# A minibinder against a Niabella M15 metallopeptidase

The target was an M15 family metallopeptidase from Niabella.

Target sequence: MTDNEVLAIYGSPGNTNNFTQILAPFPLVIAWDKNVLVQKLTCHKKIAQPLLNVLKDLLSTYGKKRLRELHIDYYGGLYNLRKMRGSATRWSRHSWAIAIDLDPERNLLREDHTTARFARSEYKPMIDIFYRHGFVGYGPEQDYDWMHFEIGI

Starting binder sequence: MSRELVRELLRLARRIRRRQRRQGGGPELSEEDYRELMRYVEEVIRLIEEEGLFEVEEMVFEGMVEDPDVRAILMAASRRDPRVHNQFFT

Predicted structure:
């Protein structure tokens, strides 16, 4: 989606009136504080059901044990009001709470498919689940920022 | 120079991690190491955010990709300061 399409569908970046909480069907590990779990996630109202469906399918496909082993349950953030890196004018899609980061430690911003964990074949079902529910990943689309998944519709 | 600041940061992170391994410890930062590291990290973040020196950000990311010790130490710092998480792990 273009930035103009995002503005038209999702409204202004940073407008917390457009947000809601969902209850994930499994606890996620806070990637920057591994002793802390989160299960209530704040996201844009319009992606709440699609995101919940992703999380449900992840659980049914992998199970809790396998999710932890693969670090798919490592929460890297969702809402964050900020500009895109390298831009003074473009808002990060996290500013609308329509993008989720998973496992940033193993999927650093600058990593491509040769080193990023989510590029490995065992993660193909996870990526397919996101795409099935209308999300896109920057990894498959750009071979960059493999942690990042955002609404594509 | 801003490049030298990043090189000093990367050297410090590697030095901290090598010391931790010699002592059999994980990457958790002592208070002394955390304060020393954050002096550099705060200035690097300031250069990126306030002065738009994105080559500095690129150098830090290259260091983390190339060196697991740098990555581990910056991840440990991110546990204590959301600015580090926001800058380098989002």

Every structure and outcome described here was predicted by computation, and none was measured.

## The surface around target Trp32

The first variant carried p.His85Phe in binder helix 5, where histidine had rested against target Trp32 and hydrogen-bonded to the backbone of target Gly76. The modelled interaction became much stronger, and this variant became the parent sequence, the best design so far and the basis for further mutation. Phenylalanine lay against target Trp32, Gly76 and Pro104, suggesting that a nonpolar ring suited this site better than a polar one. Nearby, binder Met75 reached target Trp32, while binder Arg79 gained a backbone-to-backbone hydrogen bond with that residue and a salt bridge to target Asp33.

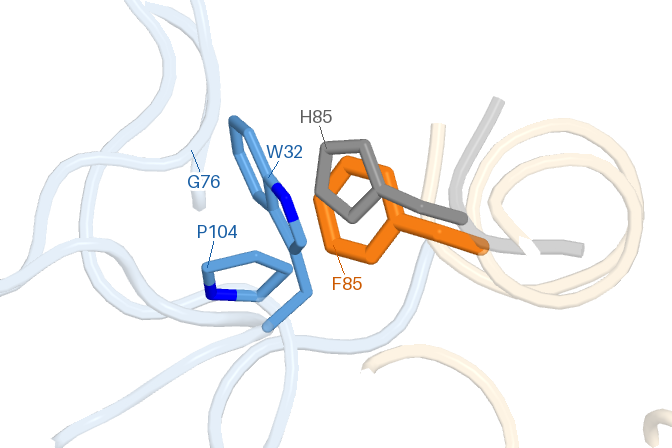
The p.His85Phe site, with the old side chain in gray, the new one in orange, and target Trp32, Gly76 and Pro104 in blue. Dashes in these pictures mark polar contacts in a single prediction; the text goes by what most predictions agree on, which may be fewer bonds.

In helix 4, p.Arg79Tyr replaced the arginine that had just engaged target Trp32 and Asp33. The variant ranked lower and was set aside. Tyrosine leaned on Trp32 but made neither the salt bridge nor the backbone hydrogen bond, and binder Met75 lost touch with Trp32. The bulky ring may have kept the two backbones apart.

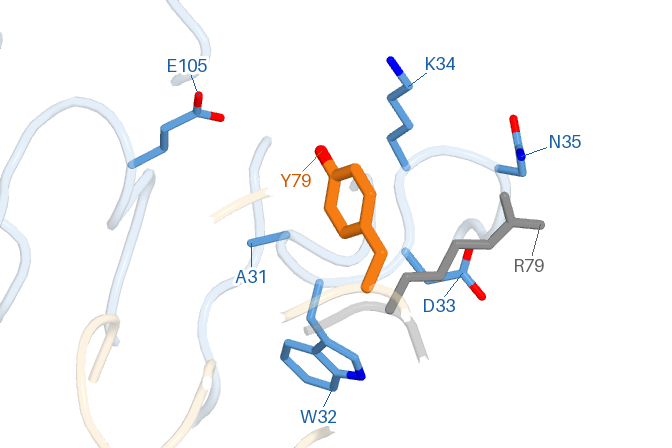
The p.Arg79Tyr site with target Trp32, Asp33, Lys34 and their neighbours.

The next variant combined p.Phe61Met, p.Met75Leu, p.Arg79Met and p.Phe89Trp. In the parent sequence, Phe61 touched target Arg85, Leu109 and Arg110; Met75 touched target Trp32 and Glu105; Arg79 held target Trp32 and Asp33; and Phe89 met target Pro104, Glu105 and Leu108. The combination ranked far lower and was dropped. The binder could no longer be placed reliably on the target, and no single mutation could be blamed from this result.

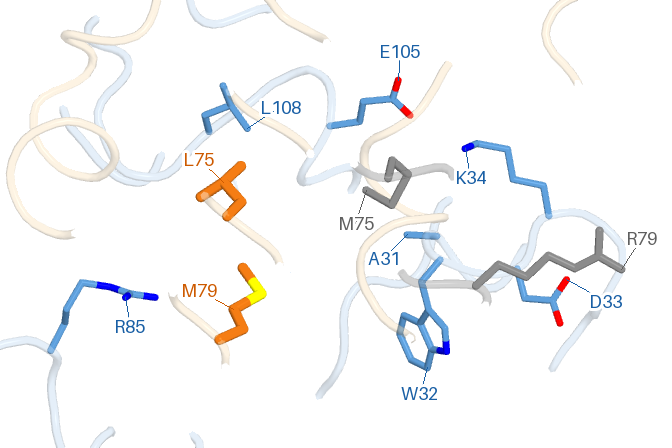
The p.Arg79Met and p.Met75Leu sites, overlaid on the parent pose, with target residues including Trp32, Asp33 and Glu105.

## Helices 3 to 5 against the target loops

One of those mutations, p.Phe61Met, was then made alone, removing the helix 3 ring that lay against target Arg85, Leu109 and Arg110. The modelled interaction was much weaker than that of the parent sequence. Again no dependable binding arrangement emerged, so this mutation was sufficient to unsettle the predicted complex. Methionine is hydrophobic but flexible, and perhaps offered these loop residues too poorly defined a surface.

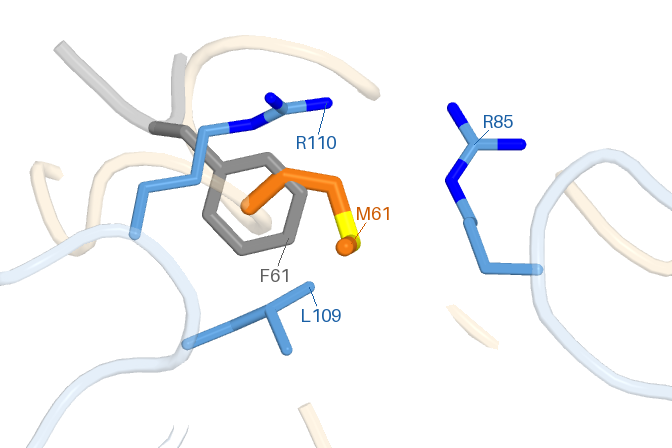
The p.Phe61Met site with target Arg85, Leu109 and Arg110.

With p.Phe85Val, a small branched side chain replaced the binder ring that spanned target Trp32, Gly76 and Pro104. This variant ranked far lower. Valine reached only Trp32, and the binder shifted: its Arg71 lost bonds to target Glu105 and Glu111, and its Arg79 lost the backbone bond to Trp32. Nonpolar character alone was apparently insufficient without the size to bridge the site.

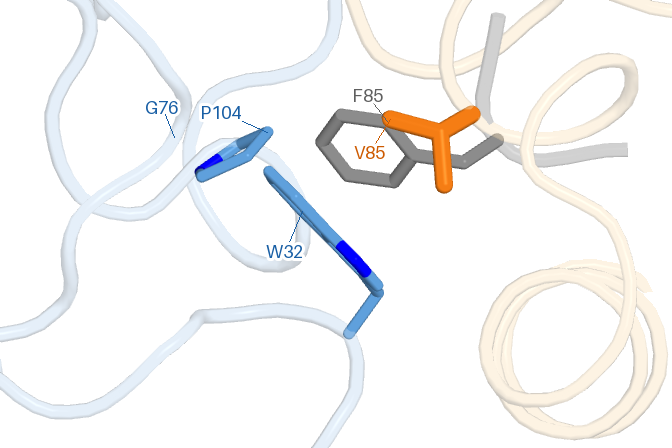
The p.Phe85Val site with target Trp32, Gly76 and Pro104.

The mutation p.Glu57Asp shortened a helix 3 side chain that formed a salt bridge with target Arg85. The modelled interaction weakened sharply, and glutamate was retained. Aspartate still made the salt bridge, so the contacts did not explain the loss.

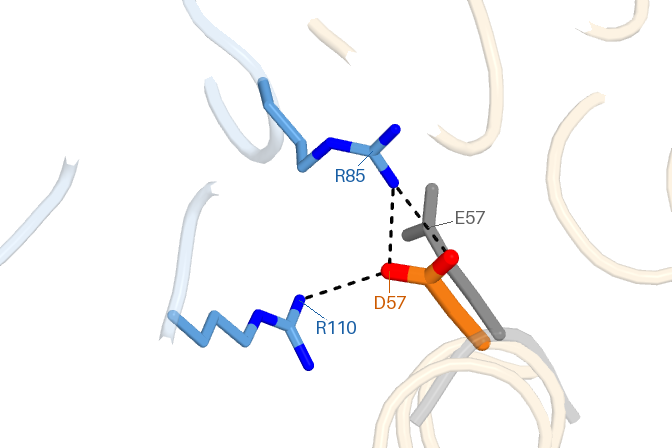
The p.Glu57Asp site with target Arg85 and Arg110.

Next, p.Arg79Ala trimmed the binder residue that paired with target Asp33 and bonded through its backbone to target Trp32. The variant ranked higher and became the parent sequence. Alanine gave up the salt bridge but preserved the backbone hydrogen bond. Taken with the tyrosine result, this suggested that close approach of the backbones mattered more than charge pairing. Alanine's preference for helices may also have helped.

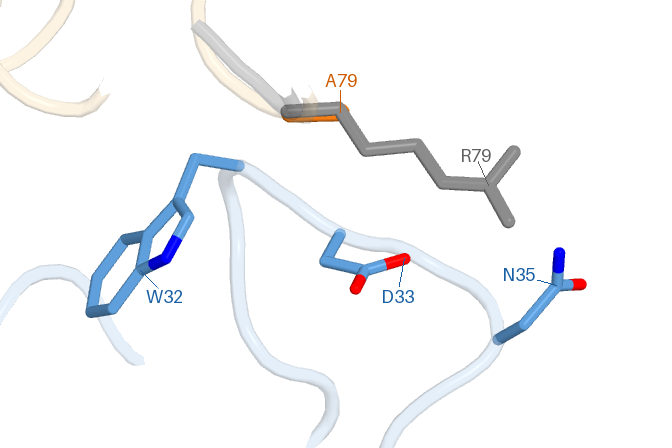
The p.Arg79Ala site with target Trp32, Asp33 and Asn35.

Another variant brought together p.Phe61Leu, p.Arg71Glu, p.Met75Arg and p.Phe88Tyr. Binder Phe61 had touched target Leu109 and Arg110, while binder Arg71 had bonded to the backbone of target Glu105, lain against Leu108 and paired with Glu111. Binder Met75 had contacted target Trp32 and Glu105, and binder Phe88 had grazed target Leu108. The variant ranked far below the parent sequence, and its position on the target was uncertain. Reversing the charge opposite Glu111 was a plausible cause, although that mutation was not isolated.

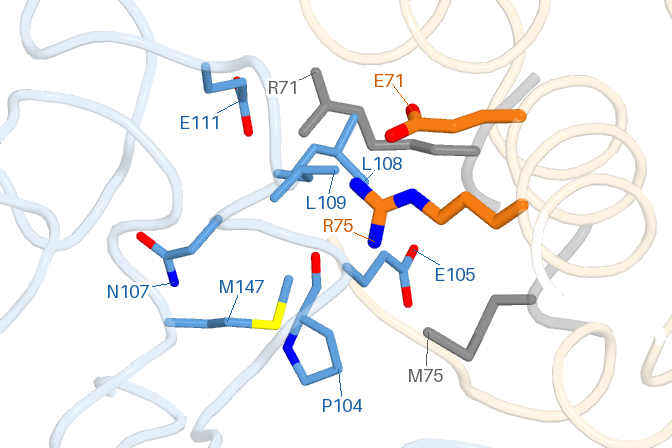
The p.Met75Arg and p.Arg71Glu sites, overlaid on the parent pose, with target residues including Glu105, Leu108 and Glu111.

## The rim and centre of the interface

In helix 5, p.Asn86Phe replaced an asparagine that only brushed target Asn80 and Arg85. The modelled interaction became much weaker. The phenylalanine found no lasting partner, and the binder moved, breaking the bonds from its Arg71 to target Glu105 and Glu111 and separating its Met75 from target Trp32. In this parent sequence, the larger side chain seemed incompatible with the existing fit.

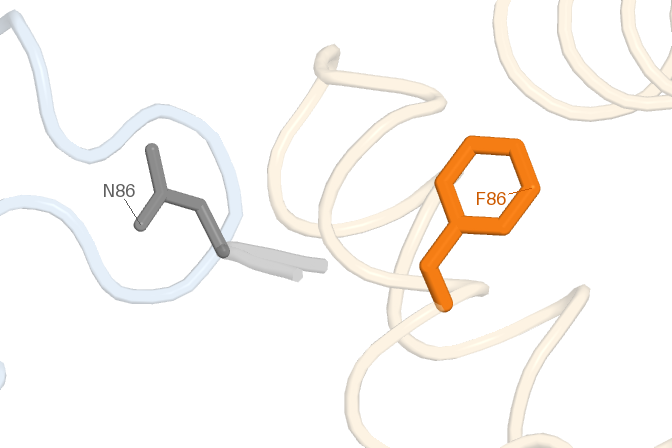
The p.Asn86Phe site, with the parent binder overlaid on the variant's pose.

The mutation p.Phe54Tyr added a hydroxyl group to a helix 3 ring that had no persistent contact with the target. The ranking was essentially unchanged, and the parent sequence stayed. Tyrosine likewise remained unengaged, which probably explained the indifference.

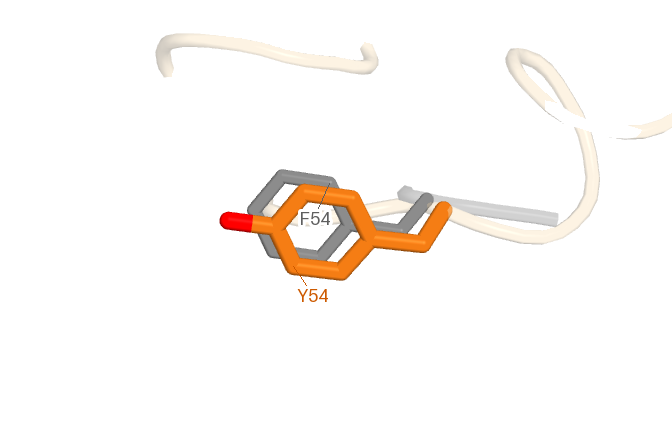
The p.Phe54Tyr site in the binder.

Both p.Phe54Tyr and p.Asn86Phe then reappeared alongside p.Gln23Arg and p.Phe61Ile. Binder Gln23 and Phe54 had no regular target partners, Phe61 lay against target Leu109 and Arg110, and Asn86 skimmed target Asn80 and Arg85. The modelled interaction grew stronger, and all four mutations passed into the parent sequence.

Binder Phe86 now rested on target Trp32 and made a backbone hydrogen bond to target Arg82. Ile61 kept contact with target Arg110, while Arg23 and Tyr54 stayed unengaged. Elsewhere, binder Met64 and Val65 gained target Leu108, Met75 exchanged target Trp32 for Lys34, and Phe89 lost target Pro104. The compact, branched isoleucine may have let helix 3 settle in a way that accommodated Phe86, but credit could not be assigned to one mutation. A substitution that ranked far lower alone had proved acceptable in different company.

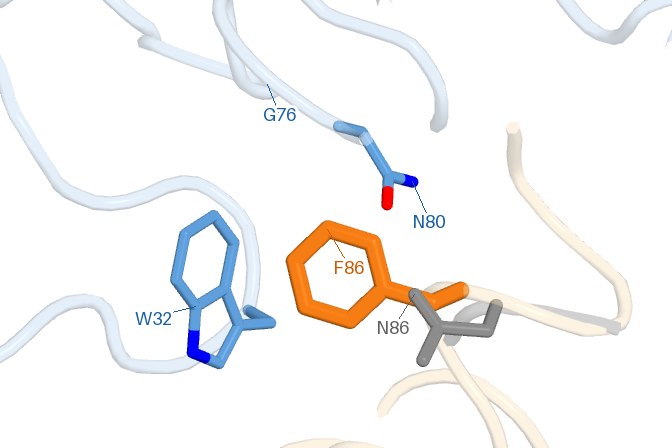
The p.Asn86Phe site with target Trp32, Gly76 and Asn80.

The following variant carried p.Glu57Lys, p.Glu58Leu, p.Met75Arg and p.Phe85Leu. The binder glutamates had formed salt bridges with target Arg85 and Arg110, respectively. Met75 had touched target Lys34 and Glu105, and Phe85 had covered target Ala31, Trp32, Gly76 and Pro104. This set ranked far lower and yielded no trustworthy pose. Removing acids and adding positive charge near basic target residues probably hurt, as might the loss of the ring, but these effects could not be separated.

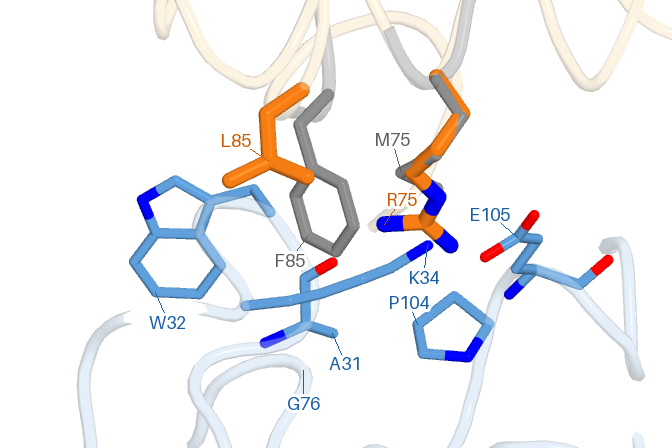
The p.Phe85Leu and p.Met75Arg sites, overlaid on the parent pose, with target residues including Trp32, Lys34, Pro104 and Glu105.

## Binder helix 2

The mutation p.Val44Ile slightly enlarged a helix 2 residue that made no sustained contact with the target. The modelled interaction held about level, and the mutation was not kept. Isoleucine found no target partner either, and the binder presumably absorbed the extra carbon.

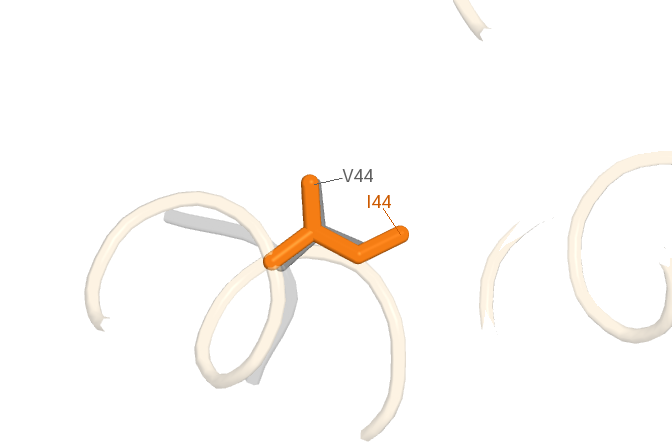
The p.Val44Ile site in the binder.

In the same helix, p.Val41Ala shrank another valine that lacked a target partner. The variant ranked alongside the parent sequence, which was retained. Alanine stayed out of the interface, and a hydrogen bond that appeared between binder Thr90 and target Arg82 brought no evident benefit.

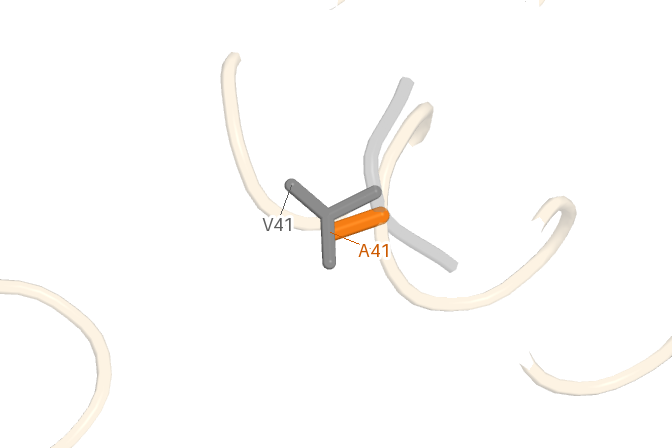
The p.Val41Ala site in the binder.

With p.Arg35Gln, the binder lost a positive charge that had not engaged the target. Once more the ranking hardly moved, and the parent sequence stood. Glutamine made no lasting contact, although the same bond from binder Thr90 to target Arg82 appeared. These helix 2 positions seemed to contribute little to recognition.

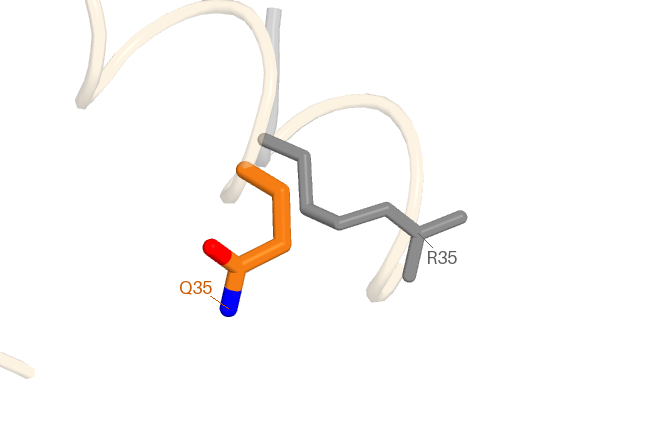
The p.Arg35Gln site in the binder.

## The contact faces of helices 4 and 5

In helix 5, p.Phe89Ile replaced a ring that lay against target Glu105 and Leu108. The modelled interaction weakened. Isoleucine made only glancing contact with target Arg85, Pro104, Leu108 and Met147. Binder Phe86 and Thr90 gained hydrogen bonds, but binder Met64, Met75 and Thr90 lost their packing against target Leu108, Lys34 and Pro104, respectively. The broad ring probably supported a snug fit that the added polar contacts could not replace.

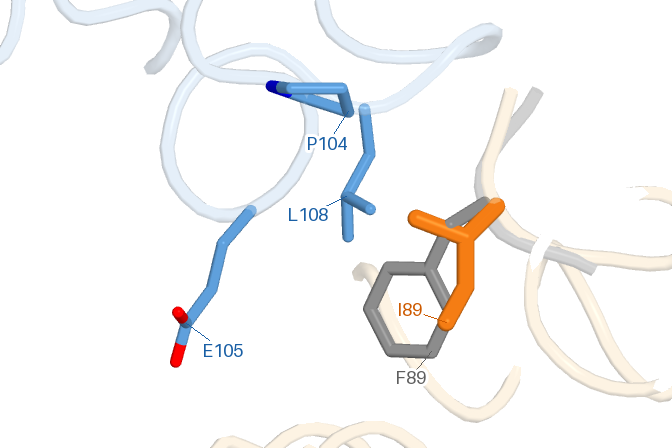
The p.Phe89Ile site with target Pro104, Glu105 and Leu108.

The mutation p.Ser78Thr added a methyl group to a helix 4 serine that lightly touched target Trp32. The variant ranked far lower. Threonine only grazed target Trp32 and Asp33, and the binder adopted a different pose. Branching may have crowded the close approach at neighbouring binder Ala79, though such light contacts did not establish a cause.

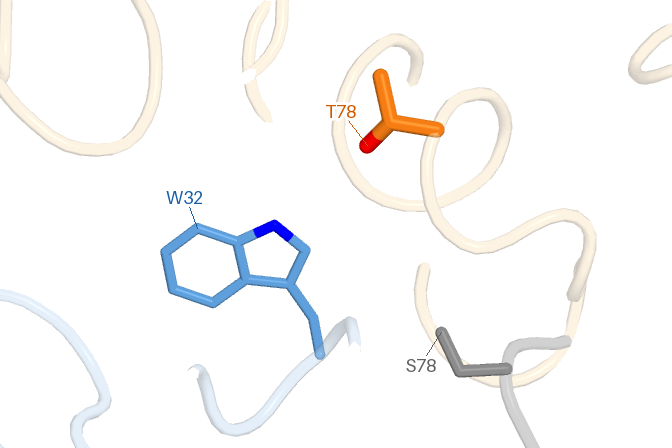
The p.Ser78Thr site with target Trp32, the parent binder overlaid on the variant's pose.

With p.Phe86His, a smaller, more polar ring replaced the binder residue that rested on target Trp32 and bonded through its backbone to target Arg82. The modelled interaction became weaker, so phenylalanine stayed. Histidine preserved the backbone bond but lost Trp32, while binder Met75 parted from target Lys34 and binder Phe89 from target Glu105. In this setting, nonpolar contact with Trp32 appeared to be useful.

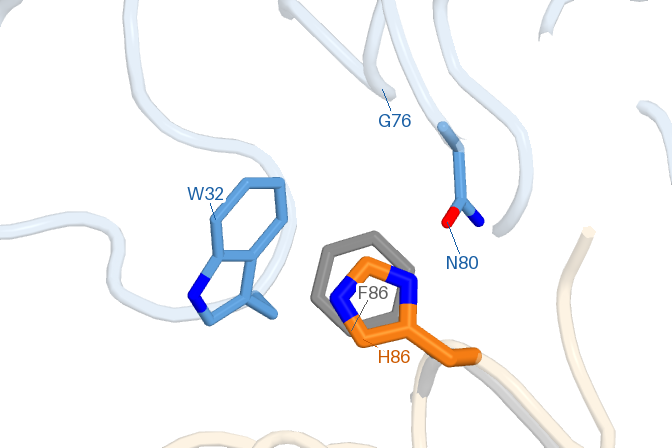
The p.Phe86His site with target Trp32, Gly76 and Asn80.

## The interface as a whole

The best design overall carried p.Gln23Arg, p.Phe54Tyr, p.Phe61Ile, p.Arg79Ala, p.His85Phe and p.Asn86Phe. It ranked far above the starting binder, and its interface was predicted with confidence.

Final binder sequence: MSRELVRELLRLARRIRRRQRRRGGGPELSEEDYRELMRYVEEVIRLIEEEGLYEVEEMVIEGMVEDPDVRAILMAASARDPRVFFQFFT

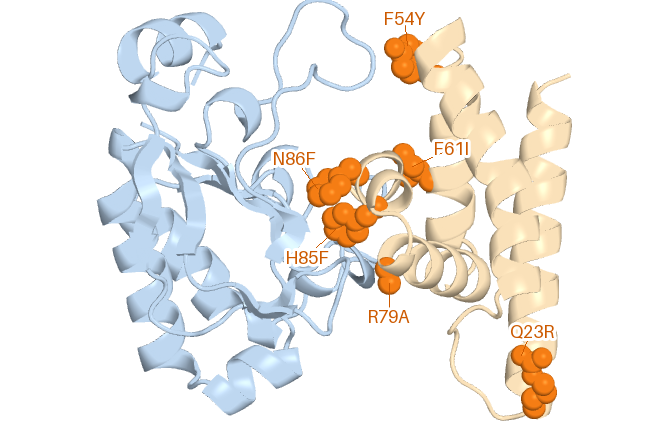
The whole final complex, with the target in pale blue, the binder in pale orange and the side chains that differ from the start as orange spheres.

The predictions favored a binder that covered target Trp32, Pro104 and Leu108 with nonpolar side chains. Phenylalanine was preferred to histidine or valine at binder position 85, and to isoleucine at 89. At 86 it was favored only in the combination that included Ile61, where binder Met64 and Val65 also reached target Leu108. Beside target Trp32, the preference was for small binder residues, serine at 78 and alanine at 79, with the backbone hydrogen bond from 79 intact.

Around this centre, the favored design set binder Glu57 and Glu58 against target Arg85 and Arg110, bonded binder Arg71 to the backbone of target Glu105, and offered its C-terminal backbone to target Arg82 and Arg85. The predictions disfavored a shorter acid at binder position 57, flexible methionine at 61, branched threonine at 78 and bulky tyrosine at 79. Charge reversal at 57 or 71 and arginine at 75 also looked best avoided, although they were seen only in combination with other mutations.